# Nanobody swaps against a plasmid stabilization protein

The target is a plasmid stabilization protein from Actinomycetes.

Target sequence: MTVRLTDLAVRDLTEARDHYRAIGEGLESQLLDQLDRVVDRLITFPKGAPPVDGFPGVRRARMRQFPYGVFYRLDGDDILILRVVHTRRDAPELG

Starting binder, a nanobody, with both chains numbered straight along the sequence: QVQLQESGGGLVQAGGSLRLSCAASGTIHKFQAMGWYRQAPGKEREFVATINSGGSTNYADSVKGRFTISRDNAKNTVYLQMNSLKPEDTAVYYCAVLWLLASGNGPAVLYWGQGTQVTVSS

Here is the predicted structure of the unmutated complex.
Amino acid sequence: MTVRLTDLAVRDLTEARDHYRAIGEGLESQLLDQLDRVVDRLITFPKGAPPVDGFPGVRRARMRQFPYGVFYRLDGDDILILRVVHTRRDAPELG
Amino acid sequence: QVQLQESGGGLVQAGGSLRLSCAASGTIHKFQAMGWYRQAPGKEREFVATINSGGSTNYADSVKGRFTISRDNAKNTVYLQMNSLKPEDTAVYYCAVLWLLASGNGPAVLYWGQGTQVTVSS
Repeated sequence: MTVRLTDLAVRDLTEARDHYRAIGEGLESQLLDQLDRVVDRLITFPKGAPPVDGFPGVRRARMRQFPYGVFYRLDGDDILILRVVHTRRDAPELG
Repeated sequence: QVQLQESGGGLVQAGGSLRLSCAASGTIHKFQAMGWYRQAPGKEREFVATINSGGSTNYADSVKGRFTISRDNAKNTVYLQMNSLKPEDTAVYYCAVLWLLASGNGPAVLYWGQGTQVTVSS
């Protein structure tokens, strides 16, 4: 099972990384480590996160230590991360 | 946060070979790849090769068949074997960490190394 990111997910992650890099020492690294832990959970339990109402096939997994939801879809044996969105933002465009 | 240290550059005659190494300090995650870029004087930095954590590789057309990227996961190190070198391969070679994009439309570089000079004499 392979994990890949859309262009929008990369932009989301770059924005989050830059935000935490500016806030404090070590937070960028912690953010990326927590994304890796989400990826581990999704590889083990691909359907473990709740579906997103109104977006068939899309599920949302949460990061534990950061206020972000990881929106993803299953494409055969692959996990496609669509967006990584701050939990207090309006509904994201899923691309 | 990840530091990349290149080594193995130098001066070599055309037709010769060099092997570049890049050691990474820090974690390279499952959603990331490692690779090589190069920049000749007066030119833009260009893609050379990538390898993901599963061992899948991708190469620029200009180096296919001559260069081979490989990875030692235990040492957190990526290598570039450069054979049949040409004067146009002369450049500073940069190690990079990249996001794994579904689109395949080129890599989004997250971290750059400091670079190592490769000079190929005619």

Every structure, contact and outcome described here was computed, and none was measured in a laboratory.

1. How would you classify the starting nanobody after a double swap in its third CDR loop, leucine 100 to methionine and leucine 101 to isoleucine: affinity-enhancing, affinity-reducing or neutral toward the target? Neutral, by prediction, so the incumbent remains the starting design. The model finds no dependable placement on the target for either version, so there are no contacts to compare. Both swaps exchange one greasy side chain for another of similar size, which may be why so little changes.

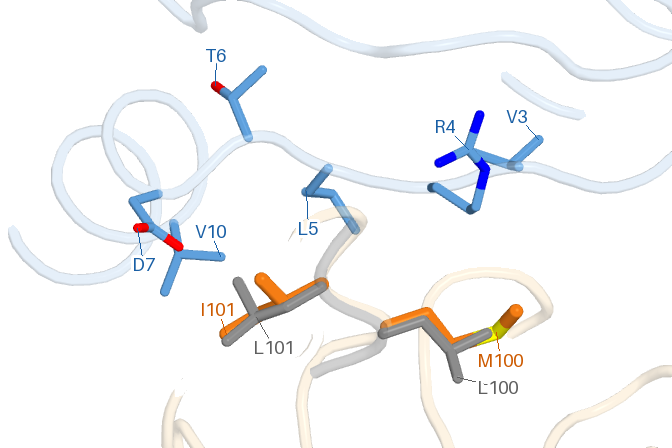
Close-up of leucine 100 to methionine and leucine 101 to isoleucine, with the old side chains in gray, the new ones in orange and the target's residues, among them Val3, Leu5, Asp7 and Val10, in blue. Throughout, dashed lines are the polar contacts of just the one model drawn; only those that persist from model to model count as bonds in the text.

2. Statement: swapping phenylalanine 31 to tryptophan in the first CDR loop, together with asparagine 52 to leucine in the second, would impair recognition of the target. True? True, recognition is predicted to be impaired, and the incumbent stays as it was. Again neither version docks reliably, so the contacts cannot say why. Tryptophan is bulkier than phenylalanine, and leucine gives up asparagine's polar group; either change could be at fault, and this step does not separate them.

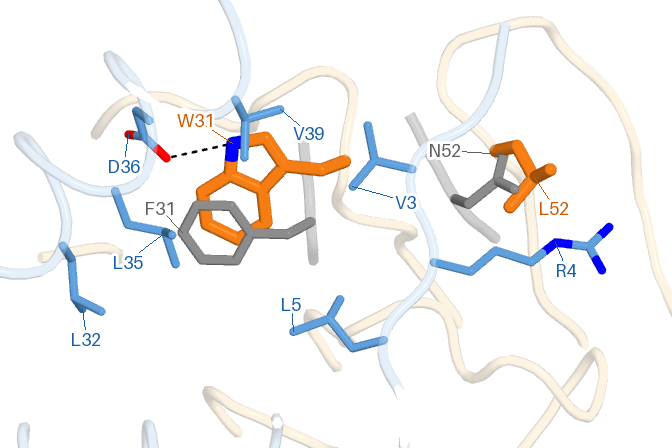
Close-up of phenylalanine 31 to tryptophan and asparagine 52 to leucine, drawn with the target's Leu32, Leu35, Asp36 and Val39.

3. Is leucine 101 to aspartate, a single swap in the third CDR loop, something I'd regret ordering, binding-wise? Probably; predicted binding gets worse, and the starting design is still the incumbent. There is no trustworthy docked arrangement to inspect on either side of the change. Still, aspartate replaces a greasy side chain with a negatively charged one, and a plausible inference is that this position prefers to stay hydrophobic.

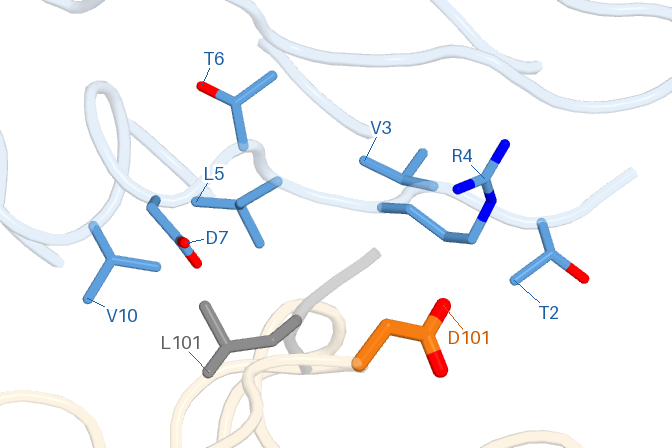
Close-up of leucine 101 to aspartate, drawn with the target's Leu5, Asp7 and Val10.

4. Pick the right word for the predicted binding of the leucine 101 to isoleucine variant, now without any change at position 100: stronger or weaker? Neither; the two come out about equal, and the incumbent is kept. This time the model does place the new side chain, resting it against the target's Val10, a helix residue. Leucine 101 has no dependable placement to set beside it. Isoleucine is as greasy as leucine and about as large, which fits a result this flat.

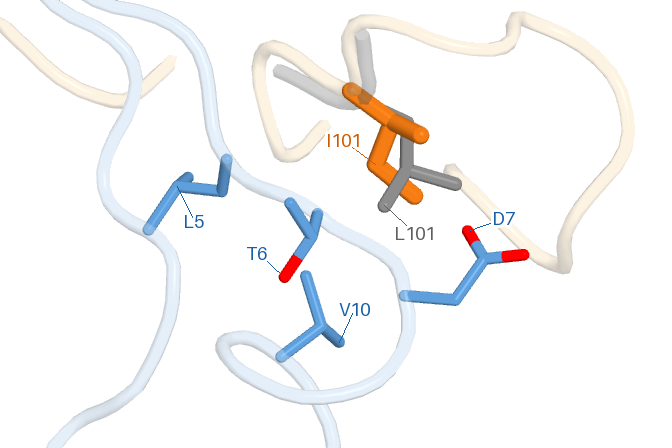
Close-up of leucine 101 to isoleucine, drawn with the target's Leu5, Thr6, Asp7 and Val10.

5. What would you expect if histidine 29, in the first CDR loop, were swapped to asparagine and the binder then tested against the target? Expect weaker binding, according to the model, so histidine stays in the incumbent. No reliable contacts are available for either residue. Asparagine is polar like histidine but smaller and not aromatic, so the loss may reflect a missing ring, though nothing in the contacts can confirm that.

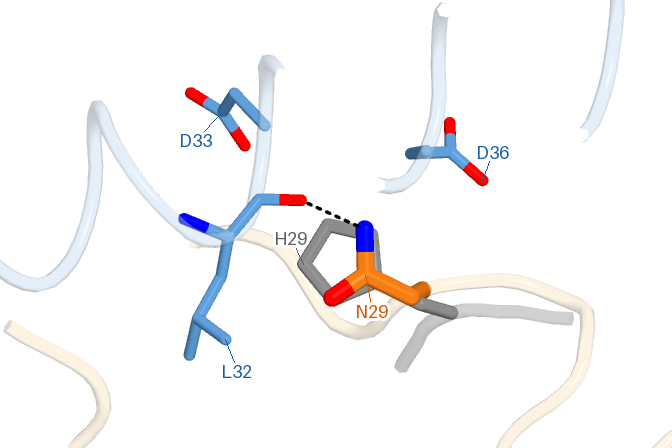
Close-up of histidine 29 to asparagine, drawn with the target's Leu32, Asp33 and Asp36.

6. Would you classify tryptophan 99 to threonine, a swap near the start of the third CDR loop, as affinity-enhancing, affinity-reducing or neutral toward the target? Affinity-reducing, by prediction, and the incumbent is unchanged. With no settled docking for either version, the explanation has to come from the side chains alone. Threonine is far smaller than tryptophan and lacks its aromatic surface, so the likeliest reading is that the loop loses a large hydrophobic anchor.

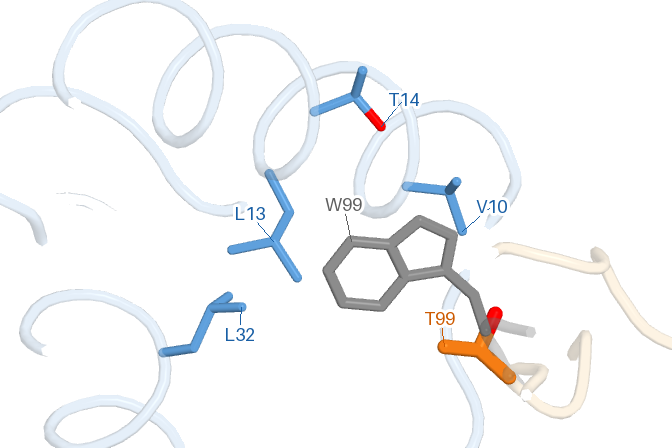
Close-up of tryptophan 99 to threonine, drawn with the target's Val10, Leu13, Thr14 and Leu32.

7. Statement: swapping leucine 100 to asparagine, in the middle of the third CDR loop, would impair recognition of the target. True? Not true; recognition is predicted to improve by a large margin, and the starting design carrying Asn100 becomes the incumbent. Leucine 100 had no dependable placement. Asparagine's side chain hydrogen-bonds to the backbone of the target's Val3, while its own backbone pairs with that of Leu5, both on a strand. Leucine's side chain cannot form hydrogen bonds, which probably accounts for part of the gain.

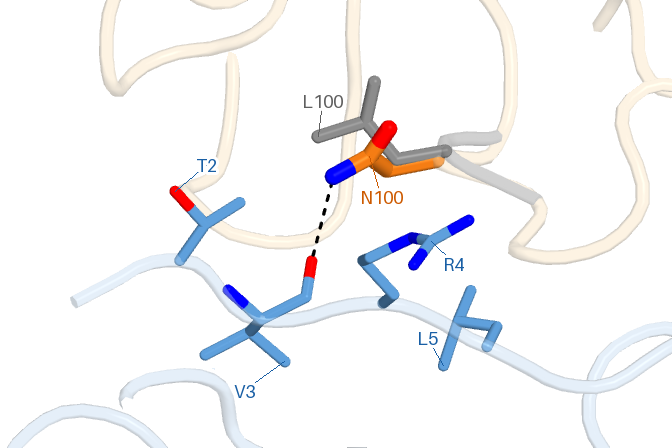
Close-up of leucine 100 to asparagine, drawn with the target's Thr2, Val3, Arg4 and Leu5.

8. Is a pair of swaps in the first CDR loop, histidine 29 to tyrosine with phenylalanine 31 to leucine, something I'd regret ordering, binding-wise? No, predicted binding improves, and both swaps join Asn100 in the incumbent. Histidine 29 touches the target's Leu32, Asp33 and Asp36 and hydrogen-bonds to Asp36; tyrosine keeps the touching but not the hydrogen bond. Phenylalanine 31 lies against Leu32, Leu35 and Asp36, whereas leucine meets Val3, Leu5, Leu35, Val39 and Ile81. The binder's Lys30 also comes to rest on Asp36. Leucine's more hydrophobic surroundings may help, but the two swaps arrive together and the credit cannot be divided.

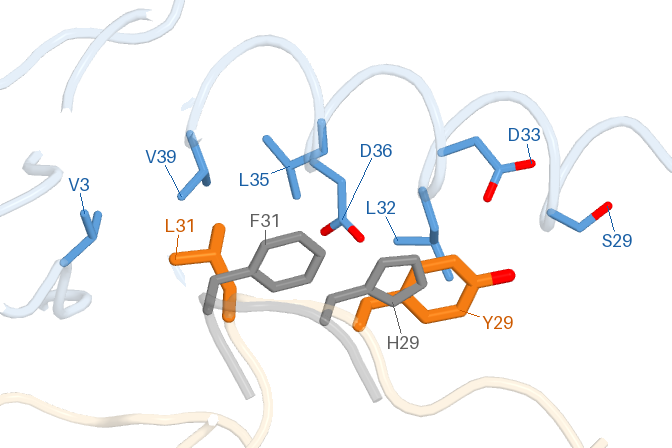
Close-up of histidine 29 to tyrosine and phenylalanine 31 to leucine, drawn with the target's Val3, Leu32, Asp33, Asp36 and Val39.

9. Pick the right word for the predicted binding of the asparagine 100 to proline variant: stronger or weaker? Weaker, so asparagine stays in the incumbent. Proline keeps the backbone pairing with the target's Leu5 and also touches that residue, but the side-chain hydrogen bond to the backbone of Val3 is gone. Elsewhere, Leu31's backbone gains a hydrogen bond to Asp36, while Lys30 leaves Val39 and Trp99 leaves Leu5. The likely cost is the polar side chain, since proline has nothing to replace it with.

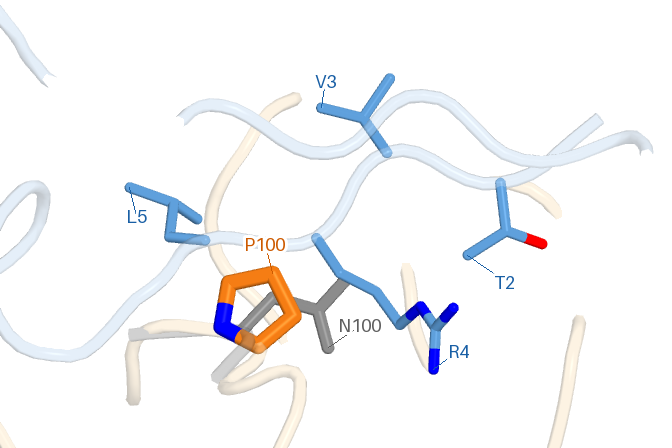
Close-up of asparagine 100 to proline, drawn with the target's Thr2, Val3, Arg4 and Leu5.

10. What would you expect if tyrosine 29 to phenylalanine and asparagine 100 to aspartate were applied together and the binder then tested against the target? Expect much weaker binding, by prediction; the incumbent keeps both of its residues. Phenylalanine 29 holds on to the target's Leu32 but loses Asp33 and Asp36. Aspartate 100 has neither of asparagine's hydrogen bonds and only grazes Val3, Arg4 and Leu5. Leu31 also leaves Ile81, and a new hydrogen bond from the binder's Tyr111 to Glu28 does not make up for it. Aspartate brings a negative charge where asparagine is neutral, a possible cause, but this step alone cannot apportion the loss.

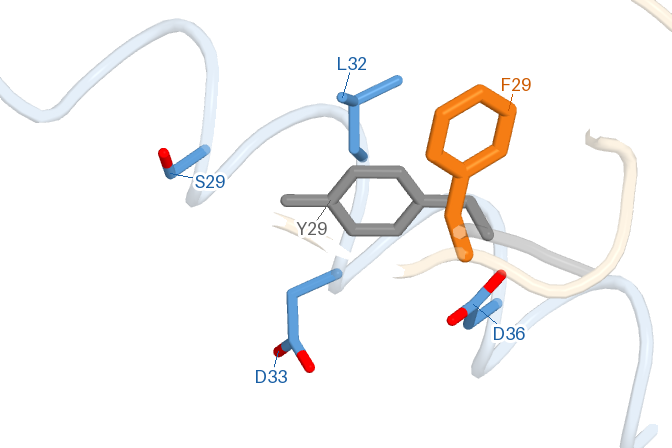
Close-up of tyrosine 29 to phenylalanine, drawn with the target's Ser29, Leu32, Asp33 and Asp36.

11. With position 100 left as asparagine, how would you classify tyrosine 29 to phenylalanine: affinity-enhancing, affinity-reducing or neutral toward the target? Affinity-reducing, by prediction, and tyrosine remains in the incumbent. Both residues touch the same three target residues, Leu32, Asp33 and Asp36, so the contacts do not explain the drop. The one chemical difference is tyrosine's hydroxyl, which may suit these partly acidic surroundings. Because this swap alone costs less than the previous pair, aspartate 100 probably adds to that larger loss.

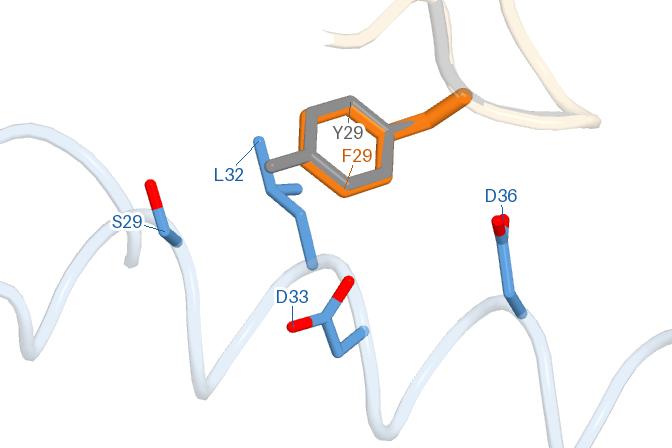
Close-up of tyrosine 29 to phenylalanine as a single swap, drawn with the target's Ser29, Leu32, Asp33 and Asp36.

12. Statement: swapping tryptophan 99 to leucine would impair recognition of the target. True? True, recognition is predicted to be impaired severely, and the incumbent keeps its tryptophan. Tryptophan 99 spans the target's Leu5, Val10 and Leu13; leucine reaches only Val10. Neighbors suffer as well: Lys30 leaves Val39, Asn100 loses its side-chain hydrogen bond to the backbone of Val3, and Leu101 leaves Asp7. Leucine is hydrophobic too, so the shortfall is probably one of size.

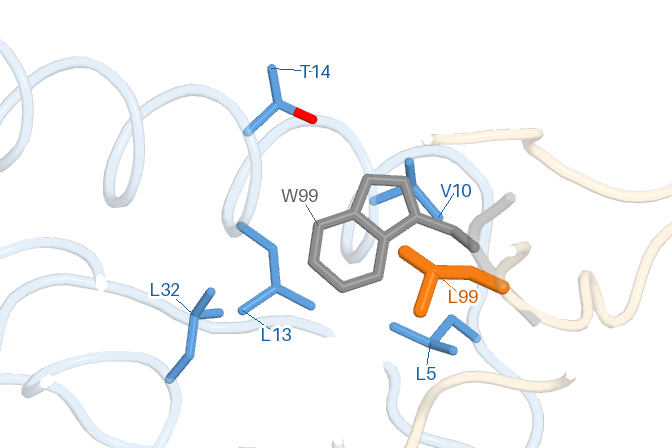
Close-up of tryptophan 99 to leucine, drawn with the target's Leu5, Val10, Leu13, Thr14 and Leu32.

13. Is tyrosine 29 to asparagine, combined with alanine 102 to lysine in the third CDR loop, something I'd regret ordering, binding-wise? Probably; predicted binding gets far worse, and the incumbent is untouched. Asparagine 29 trades tyrosine's contacts with the target's Leu32, Asp33 and Asp36 for hydrogen bonds to the backbone of Leu32 and to Asp36. Lysine 102 keeps alanine's backbone pairing with Leu5, leaves Arg4, touches Leu80 and forms a salt bridge with Asp75, but its charge also sits near that of Arg73. The lost aromatic ring and the like charges are both candidates, and the pair cannot be untangled.

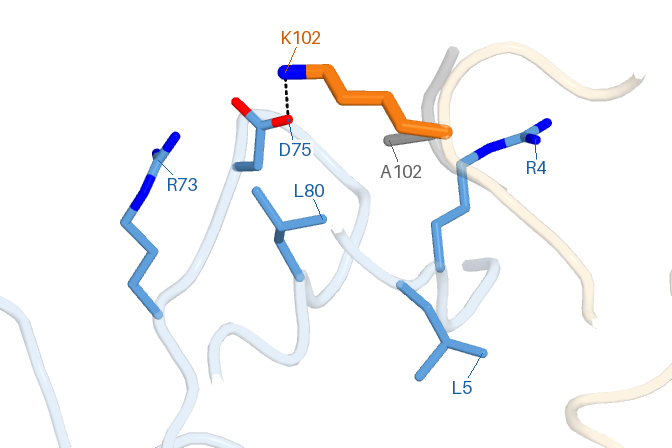
Close-up of alanine 102 to lysine, drawn with the target's Arg4, Leu5, Arg73, Asp75 and Leu80.

14. Pick the right word for the predicted binding of the lysine 30 to arginine variant, a swap in the first CDR loop that keeps the positive charge: stronger or weaker? Weaker, and by a large margin, so lysine stays in the incumbent. Both residues form a salt bridge with the target's Asp40, hydrogen-bond to Asp36 through their backbone and touch Val39. Arginine loses lysine's side-chain contact with Asp36 and reaches Ile43 instead, while Tyr111 gains a hydrogen bond to Glu28. These small differences do not explain so large a drop.

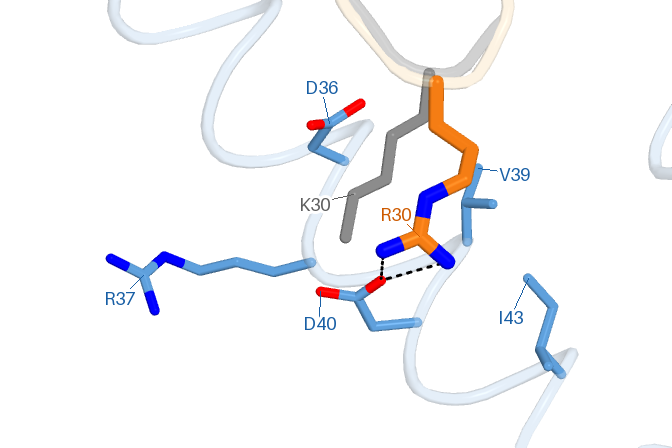
Close-up of lysine 30 to arginine, drawn with the target's Asp36, Arg37, Val39, Asp40 and Ile43.

15. What would you expect if leucine 101 were swapped to methionine and the binder then tested against the target? Expect stronger binding, by prediction; methionine joins Tyr29, Leu31 and Asn100 in the incumbent. Leucine and methionine touch the same two target residues, Asp7 and Val10, so the contact list does not account for the gain. Methionine is hydrophobic as well, but longer and more flexible, which may let it fit a little better.

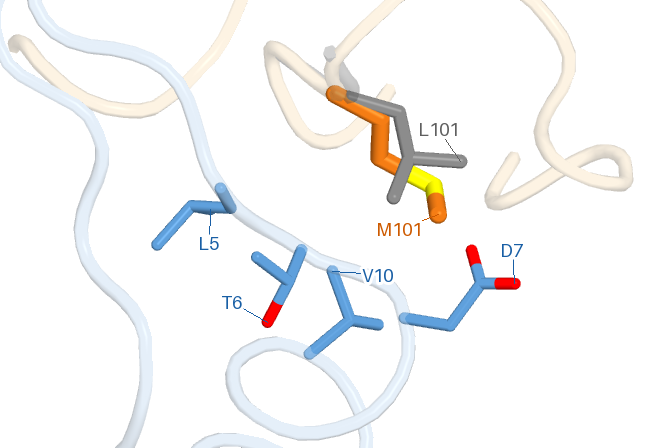
Close-up of leucine 101 to methionine, drawn with the target's Leu5, Thr6, Asp7 and Val10.

16. How would you classify tyrosine 29 to isoleucine: affinity-enhancing, affinity-reducing or neutral toward the target? Affinity-reducing, by prediction, and the incumbent keeps tyrosine. Isoleucine still touches the target's Leu32 and Asp36 but no longer Asp33. Nearby, Lys30 gains a salt bridge with Asp36 and is no longer close to the like charge of Arg37, yet the result is still worse. Isoleucine has neither the ring nor the hydroxyl of tyrosine, and that is the likeliest reason.

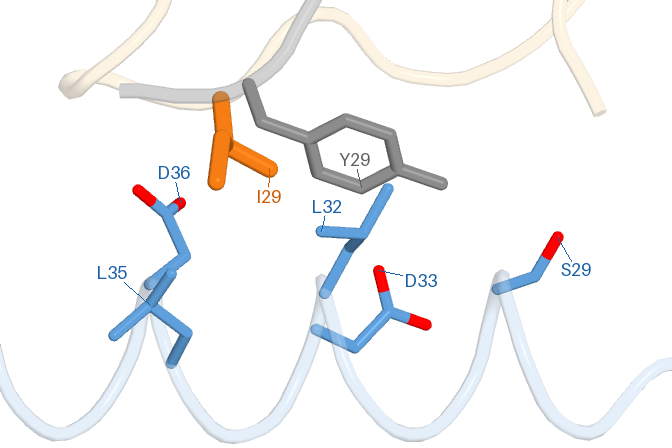
Close-up of tyrosine 29 to isoleucine, drawn with the target's Ser29, Leu32, Asp33, Leu35 and Asp36.

Which design leads at the end? The nanobody carrying Tyr29, Leu31, Asn100 and Met101, which is predicted to bind far better than the starting design and has a confidently modeled interface.

Final binder: QVQLQESGGGLVQAGGSLRLSCAASGTIYKLQAMGWYRQAPGKEREFVATINSGGSTNYADSVKGRFTISRDNAKNTVYLQMNSLKPEDTAVYYCAVLWNMASGNGPAVLYWGQGTQVTVSS

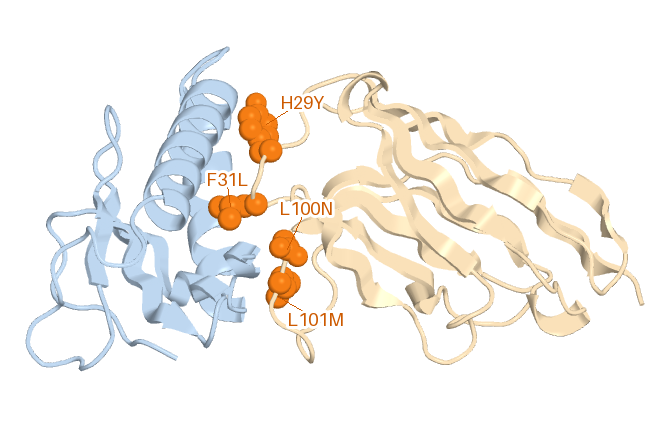
The whole final complex, with the target in pale blue, the binder in pale orange and the side chains that differ from the start shown as orange spheres.

So what does this target want from a binder? The predictions favor a third CDR loop that lies along the strand holding Val3 and Leu5 and reaches the helix holding Val10 and Leu13. Position 99 wants a large aromatic; threonine and leucine both fall short of tryptophan. Position 100 wants asparagine, whose side chain bonds to the backbone of Val3; proline loses that bond, and aspartate, tried only alongside another swap, looks unfavorable too. Position 101 wants a flexible hydrophobic side chain, methionine over leucine, and not a negative charge. At position 102, small alanine is the safer choice, although lysine was never tried there alone.

The first CDR loop covers the helix from Leu32 to Asp40. Position 29 favors tyrosine, with both its ring and its hydroxyl: phenylalanine and isoleucine do worse, and asparagine fares poorly in both of its appearances, once beside another swap. Position 30 wants lysine specifically, since arginine's matching charge is not enough. Leucine suits position 31 among the target's Val3, Leu5, Val39 and Ile81, though its benefit was never separated from that of Tyr29.